Student: What surface does this nanobody cover on its target, a cupin domain-containing protein from Oscillospiraceae?

Target: MTLMCIPVGGDIGVEIHPDTDQCIRVEAGRAIVRMGACKDKLEHCHQLAAGDTVFVPCGTWHNICNVGSSPLKLSSIYVPPHHPRGTIHRTKAEAERAEH

Starting nanobody: QVQLQESGGGLVQAGGSLRLSCAAAGRIFSRSNGGWFRQAPGKEREFVGTMIRSDGITYYADSVKGRFIISRDNAKNTVYLQMNSLKPEDTAVYYCAAITRDREIGEWPEYWGQGTQVTVSS

Co-folded model of the target and the binder:
Amino acid sequence: MTLMCIPVGGDIGVEIHPDTDQCIRVEAGRAIVRMGACKDKLEHCHQLAAGDTVFVPCGTWHNICNVGSSPLKLSSIYVPPHHPRGTIHRTKAEAERAEH
Amino acid sequence: QVQLQESGGGLVQAGGSLRLSCAAAGRIFSRSNGGWFRQAPGKEREFVGTMIRSDGITYYADSVKGRFIISRDNAKNTVYLQMNSLKPEDTAVYYCAAITRDREIGEWPEYWGQGTQVTVSS
């Protein structure tokens, strides 16, 4: 989980995460999120307020701008994409040891 | 020191248009968002719009969307606010700001102009 604080009129920067979904929640403030298939065409535009969450699928260009009257506080969680092959973990102990 | 200087304010009839300019010393607008804010008497300063440094995409408050247009001229280090279809509710002191990302804590814009009065009469 990542925390960000954005000044009024500021933005997080246009970005894309090709392999990871992202869940972004507004913890405080007001924002506009733009999303799109092309870096220079962020056609989907939505207002967000504190408590709202937006899901950004992998491969989606997006930016978030603080359009409120106070600092914008965001929390974000990155979710690895699903593996369609249905990978089976043969040993649980091996996976647990590899965590560190 | 970074100094921002607004100009172009004045008195205008409702339905009219006005263009504000914000000139800065140095190249601040090539490294920061150029933002516009306003404050009506007895009210808090409110966001009007911003132009993103990296891609030039603009974001506007709902109250001005479709009527106000932000542009910039990087060679002149100047940001503009074209205000169309003005309403008496747009009467305020308009402020220009340069908005930079602060790593430590998200703060209010660090660099502000002194403001220019816009008065819209009915």
């Amino acid at each position: 989980m990542t925390l960000m604080c954005i000044p009024v009129g500021g933005d997080i920067g246009v970005e894309i995460h090709p392999d990871t979904d992202q869940c972004i929640r507004v913890e405080a403030g007001r924002a506009i999120v733009r999303m799109g298939a092309c870096k220079d065409k962020l056609e989907h535009c939505h207002q967000l307020a504190a408590g709202d969450t937006v899901f950004v699928p992998c491969g989606t260009w997006h930016n978030i701008c603080n359009v409120g009257s106070s600092p914008l506080k965001l929390s974000s969680i990155y979710v690895p994409p699903h593996h369609p092959r249905g990978t089976i973990h043969r040993t649980k102990a091996e996976a647990e040891r590899a965590e560190h | 020191q970074v100094q921002l200087q607004e100009s172009g304010g004045g008195l205008v009839q409702a339905g009219g248009s006005l263009r504000l300019s914000c000139a800065a010393a140095g190249r601040i607008f090539s490294r920061s968002n150029g933002g516009w804010f306003r404050q009506a008497p007895g009210k808090e300063r409110e966001f009007v719009g911003t132009m993103i440094r990296s891609d030039g995409i603009t974001y506007y408050a709902d109250s001005v969307k479709g009527r106000f247009i932000i542009s910039r001229d990087n060679a002149k280090n100047t940001v503009y606010l074209q205000m169309n279809s003005l309403k008496p509710e747009d009467t305020a002191v308009y402020y220009c700001a340069a908005i930079t990302r602060d790593r430590e804590i998200g703060e209010w814009p660090e660099y502000w102009g002194q403001g220019t009065q816009v008065t819209v009469s009915s």

Tutor: It covers the target's loop from Pro7 to Ile12 and a patch around Ile32, Arg34, Cys65 and Val67. Numbering is sequential along each chain, with no antibody scheme. All structures and outcomes here are a model's predictions, plausible but untested.

Student: What does mutating the binder's Trp108 to Tyr do?

Tutor: This CDR3 tryptophan rests against the target's Val8, Ser69 and Ser70. The mutation is predicted to be tolerated, without displacing the starting design as the baseline. Tyrosine meets the target's Val8 and Pro71, so another aromatic apparently serves in this pose.

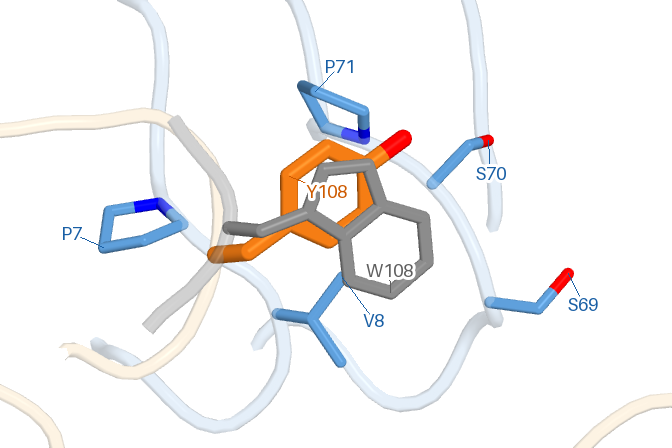
Trp108 to Tyr near the target's Val8, Ser69, Ser70 and Pro71, with the old side chain gray, the new orange and target residues blue. Only one of the repeated predictions is pictured each time, with dashes for its possible hydrogen bonds; the discussion ignores those that don't recur across predictions.

Student: And Thr58 to Pro with Ile99 to Phe?

Tutor: Thr58's backbone hydrogen-bonds to the target's Arg34, while Ile99 lies on its Pro7 and Gly9. This candidate is inferior by the score. Phe99 reaches the target's Val8 and Gly9, but Pro58 loses contact and hydrogen bonds elsewhere disappear. Either mutation could be responsible.

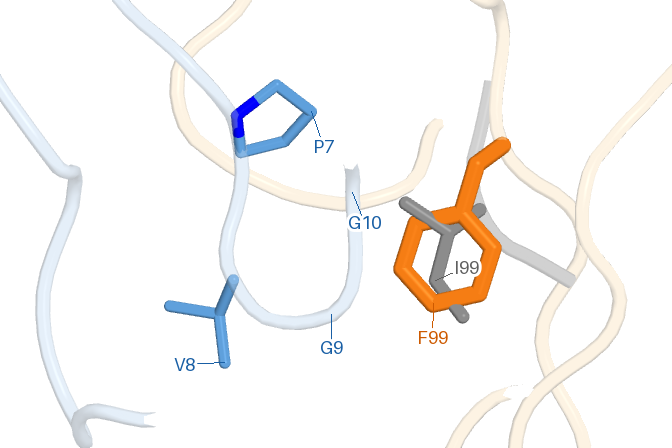
Ile99 to Phe beside target residues Pro7 to Gly10.

Student: What about Ile99 to Leu with Gly106 to Phe?

Tutor: Ile99 covers the same loop, and Gly106 grazes the target's Cys5 to Pro7. The pair is predicted to diminish binding sharply. No reliable complex emerges; a ring replacing flexible glycine might distort CDR3.

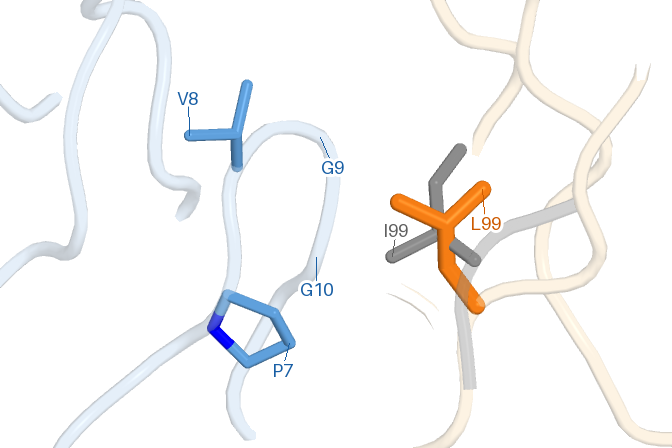
Ile99 to Leu beside target residues Pro7 to Gly10.

Student: Suppose Ile99 to Leu comes with Ile57 to Ser?

Tutor: Ile57, in CDR2, leans on the target's Arg34 and Leu42. Together they are predicted to be damaging. Leu99 keeps isoleucine's partners and Ser57 hydrogen-bonds to Arg34, but bonds from the binder's Thr58, Asp62 and Arg101 vanish, perhaps outweighing that gain.

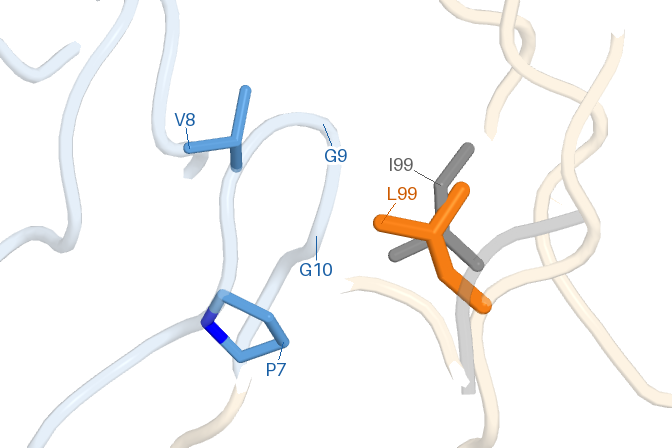
Ile99 to Leu with the target's Pro7, Val8, Gly9 and Gly10.

Student: How about Thr50 to Pro with Pro109 to Phe?

Tutor: Thr50 sits against the target's Gly9 and hydrogen-bonds to its backbone; Pro109 only brushes its Val8. The candidate is far inferior by the score, with no dependable pose. Proline lacks threonine's hydroxyl, though Phe109 may also matter.

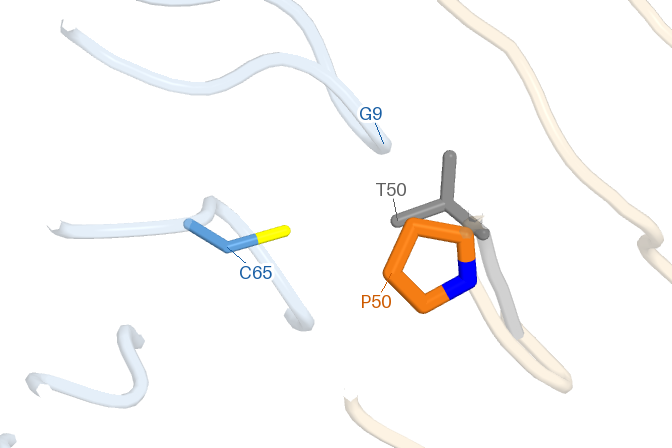
Thr50 to Pro, overlaid on the baseline pose, near the target's Gly9 and Cys65.

Student: And Asp55 to Gly with Ile99 to Arg?

Tutor: Asp55 skims the target's Val14, and Ile99 rests on its Pro7 and Gly9. These mutations are predicted to be very damaging, leaving the placement uncertain. A charge may suit that nonpolar spot poorly, but Gly55 clouds the inference.

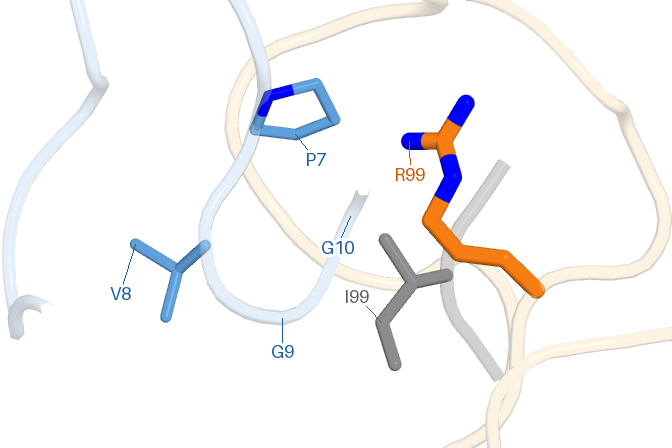
Ile99 to Arg beside target residues Pro7 to Gly10.

Student: What happens with Ile105 to Val?

Tutor: Ile105 hardly reaches the target's Cys5. Shortening it is predicted to be tolerated, and the baseline stays. Valine makes no lasting contact, but there was probably little to lose.

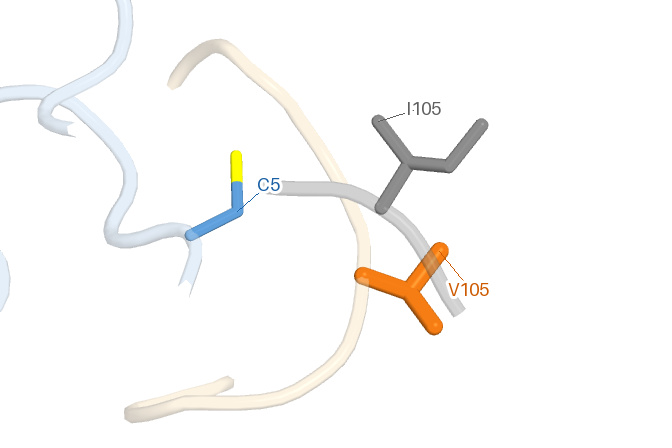
Ile105 to Val near the target's Cys5.

Student: And Arg101 to Tyr?

Tutor: Arg101, in CDR3, hydrogen-bonds to the backbone of the target's Ile12. The mutation is predicted to boost binding and becomes the baseline. Tyrosine lies against Ile12, and the pose shifts, bringing the binder's Trp108 onto the target's Cys5 and Ile6. Added nonpolar contact plausibly outweighs the lost hydrogen bonds, including Thr58's.

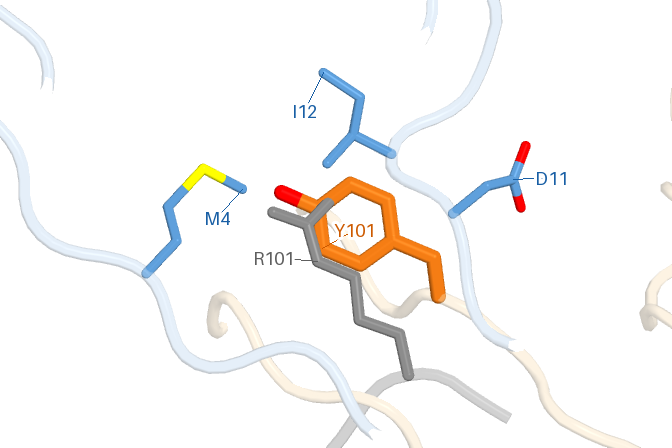
Arg101 to Tyr among the target's Met4, Asp11 and Ile12.

Student: What about Asn33 to Ile with Asp55 to Ser?

Tutor: Asn33, in CDR1, hydrogen-bonds to the target's Asp11 and Gly9 backbone; Asp55 has no regular partner. Predicted binding diminishes greatly, and the model cannot settle on a pose. Isoleucine's side chain cannot make those bonds, a likely but unisolated cause.

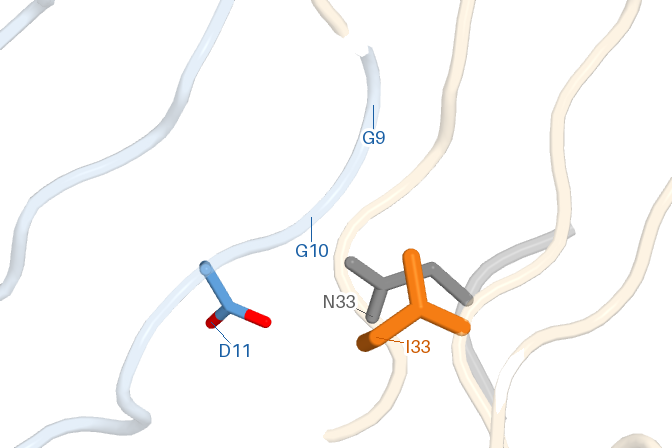
Asn33 to Ile, overlaid on the baseline pose, by the target's Gly9, Gly10 and Asp11.

Student: And Thr100 to Val?

Tutor: Thr100 has no persistent target contact. The candidate is level by the score, so the baseline stands. Valine, similar in shape, also stays clear, suggesting the hydroxyl is dispensable.

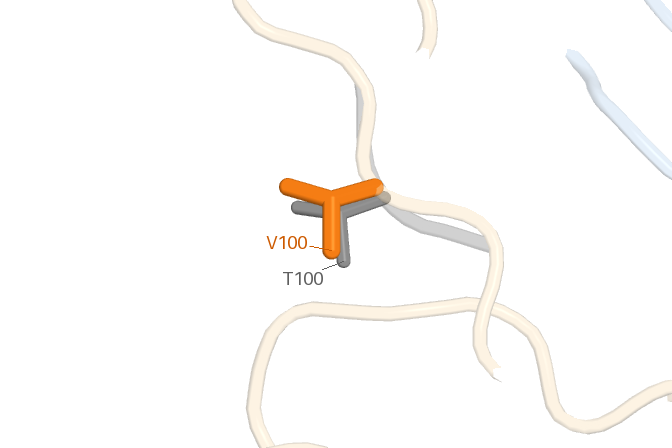
Thr100 to Val, with no target residue close enough to draw.

Student: What does Asp55 to Gln do?

Tutor: Asp55 still lacks a partner, and this mutation is predicted to be damaging. Glutamine touches the target's Val14 and hydrogen-bonds to its Asn63, while the binder's Glu110 leaves the target's Pro7. These contacts do not clearly explain the decline.

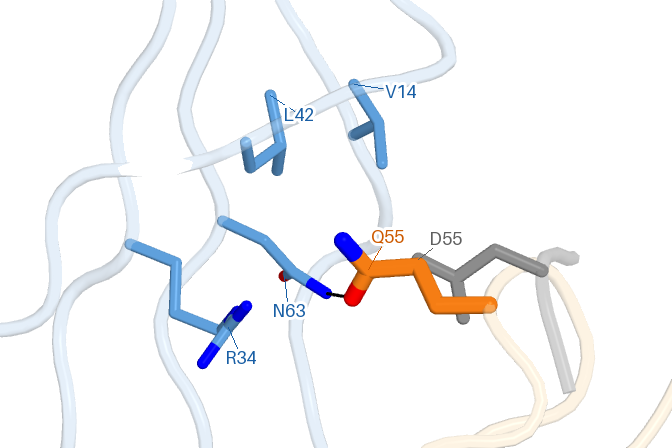
Asp55 to Gln near the target's Val14, Arg34, Leu42 and Asn63.

Student: How about Asn33 to Tyr with Ser54 to Leu?

Tutor: Asn33 bonds to the target's Gly9 and Asp11, whereas Ser54 just grazes its Val14. By the score, this candidate is far inferior and has no trustworthy pose. As with isoleucine, losing the small amide is suspect, though Leu54 could contribute.

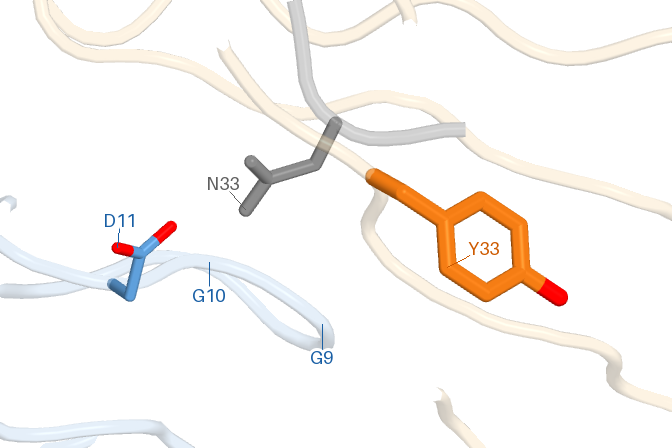
Asn33 to Tyr by the target's Gly9, Gly10 and Asp11.

Student: And Tyr59 to Val?

Tutor: Tyr59 spans the target's Ile32, Cys65 and Val67. The mutation is predicted to diminish binding. Of those, valine retains only Val67, probably being too short to cover the hydrophobic patch, and the binder's Thr50 loses its hydrogen bond.

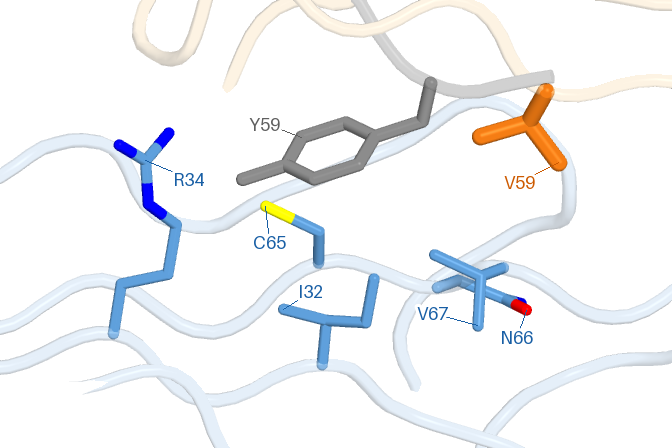
Tyr59 to Val facing the target's Ile32, Arg34, Cys65 and Val67.

Student: What about Ile57 to Ser alone?

Tutor: Ile57 now leans just on the target's Arg34. The mutation is predicted to be advantageous and is carried forward. Serine scarcely meets Arg34, but the binder's Thr58 bonds to it again, and its Asp62 bonds to the target's Gln47. Less bulk may let CDR2 settle. The earlier pairing with Leu99 used a different baseline, so context may matter.

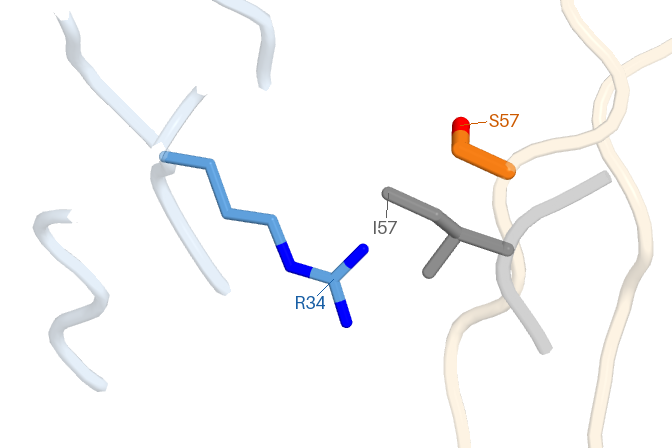
Ile57 to Ser beside the target's Arg34.

Student: And Thr100 to Ser?

Tutor: Thr100 now brushes the target's Pro7. The candidate is inferior by the score. Serine brushes it too, but the binder's Arg103 leaves the target's Met4. Since valine was tolerated, a branched side chain may help shape CDR3.

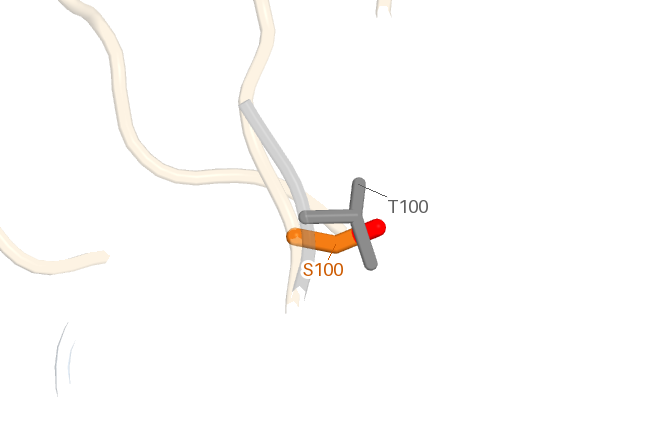
Thr100 to Ser, with no target residue within drawing range.

Student: What about Asp102 to Ile with Pro109 to Thr?

Tutor: Neither holds a target contact. The pair is superior by the score and becomes the baseline. The new residues also stay clear, but the binder's Tyr101 gains a hydrogen bond to the target's Cys5 backbone, and its Arg103 settles against the target's Ile12. CDR3 may be reshaped, though neither mutation can be credited alone.

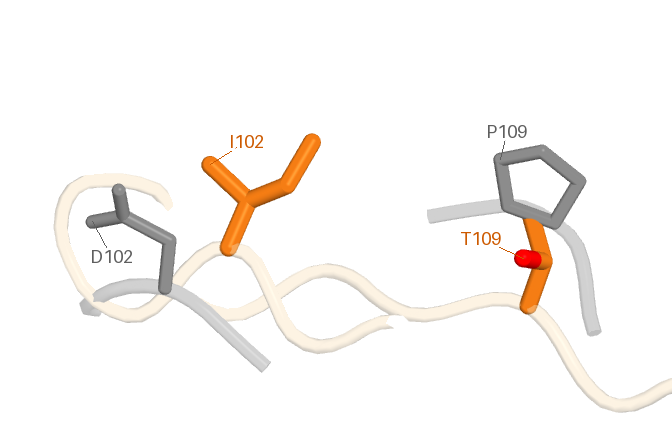
Asp102 to Ile and Pro109 to Thr, with no target residue near enough to show.

Student: And Ile99 to Ser?

Tutor: Ile99 now rests on the target's Pro7 and Val8. The mutation is predicted to be severely damaging. No convincing pose remains, probably because small, polar serine cannot replace that hydrophobic packing.

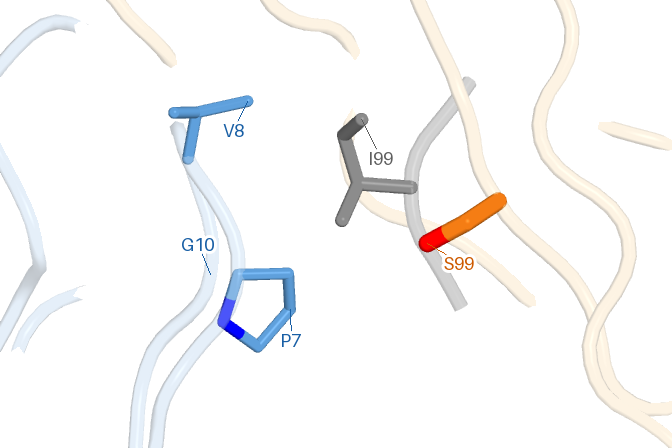
Ile99 to Ser, overlaid on the baseline pose, by the target's Pro7, Val8 and Gly10.

Student: What does Trp108 to Phe do?

Tutor: Trp108 contacts the target's Cys5, Pro7 and Pro71. This mutation is predicted to diminish binding steeply. Phenylalanine lies on the target's Ile6, Pro7 and Asp11 in a shifted pose, and the binder's Thr58 and Tyr59 lose the target's Arg34. Tyrosine was tolerated on an earlier baseline, so the pose or the absent polar group may matter more than size.

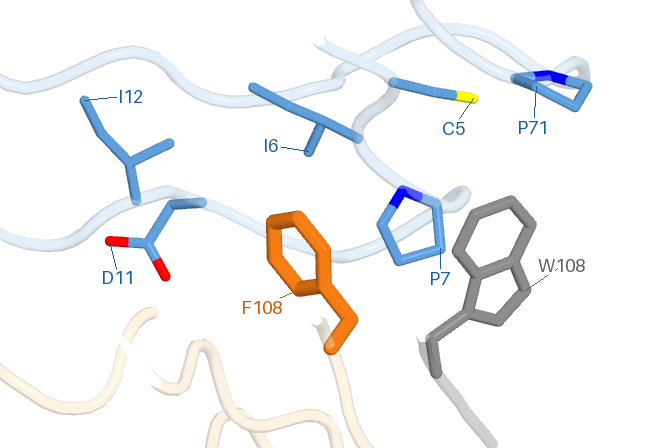
Trp108 to Phe among the target's Cys5, Ile6, Pro7, Asp11 and Pro71.

Student: Which design comes out best?

Tutor: The one combining Ile57 to Ser, Arg101 to Tyr, Asp102 to Ile and Pro109 to Thr. It is far superior to the start by the score, with a confidently predicted interface.

Final nanobody: QVQLQESGGGLVQAGGSLRLSCAAAGRIFSRSNGGWFRQAPGKEREFVGTMIRSDGSTYYADSVKGRFIISRDNAKNTVYLQMNSLKPEDTAVYYCAAITYIREIGEWTEYWGQGTQVTVSS

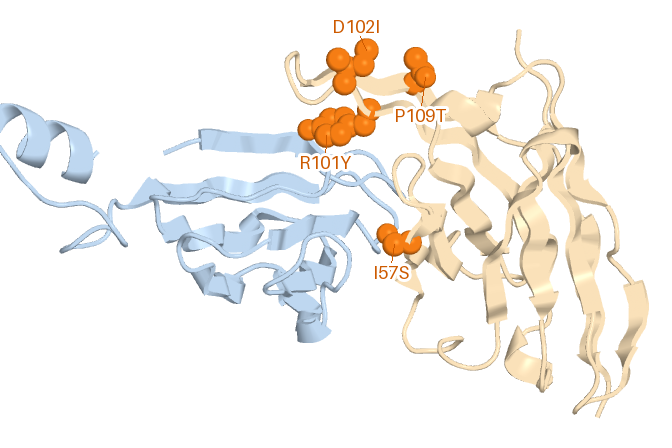
The whole final complex, target pale blue and binder pale orange, with side chains that differ from the start as orange spheres.

Student: So what does this target want from a binder?

Tutor: The predictions favor hydrophobic cover for the target's Cys5 to Val8, supplied by the binder's Ile99, Tyr101, Trp108 and framework Phe37 and Trp112. They favor small hydrogen-bonding side chains, the binder's Asn33 and Thr50, at the target's Gly9, with Asn33 also reaching Asp11, although both were only mutated in pairs.

The target's Ile32 and Cys65 suit a broad ring like the binder's Tyr59, with a small residue at binder position 57 and Thr58's backbone meeting the target's Arg34. At the edges, the binder's Arg103 forms a salt bridge with the target's Glu15, and its Asp62 bonds to the target's Gln47.

In the binder, the predictions argue against serine at 99 or 100, valine at 59, phenylalanine at 108 and glutamine at 55, despite that glutamine's added contacts.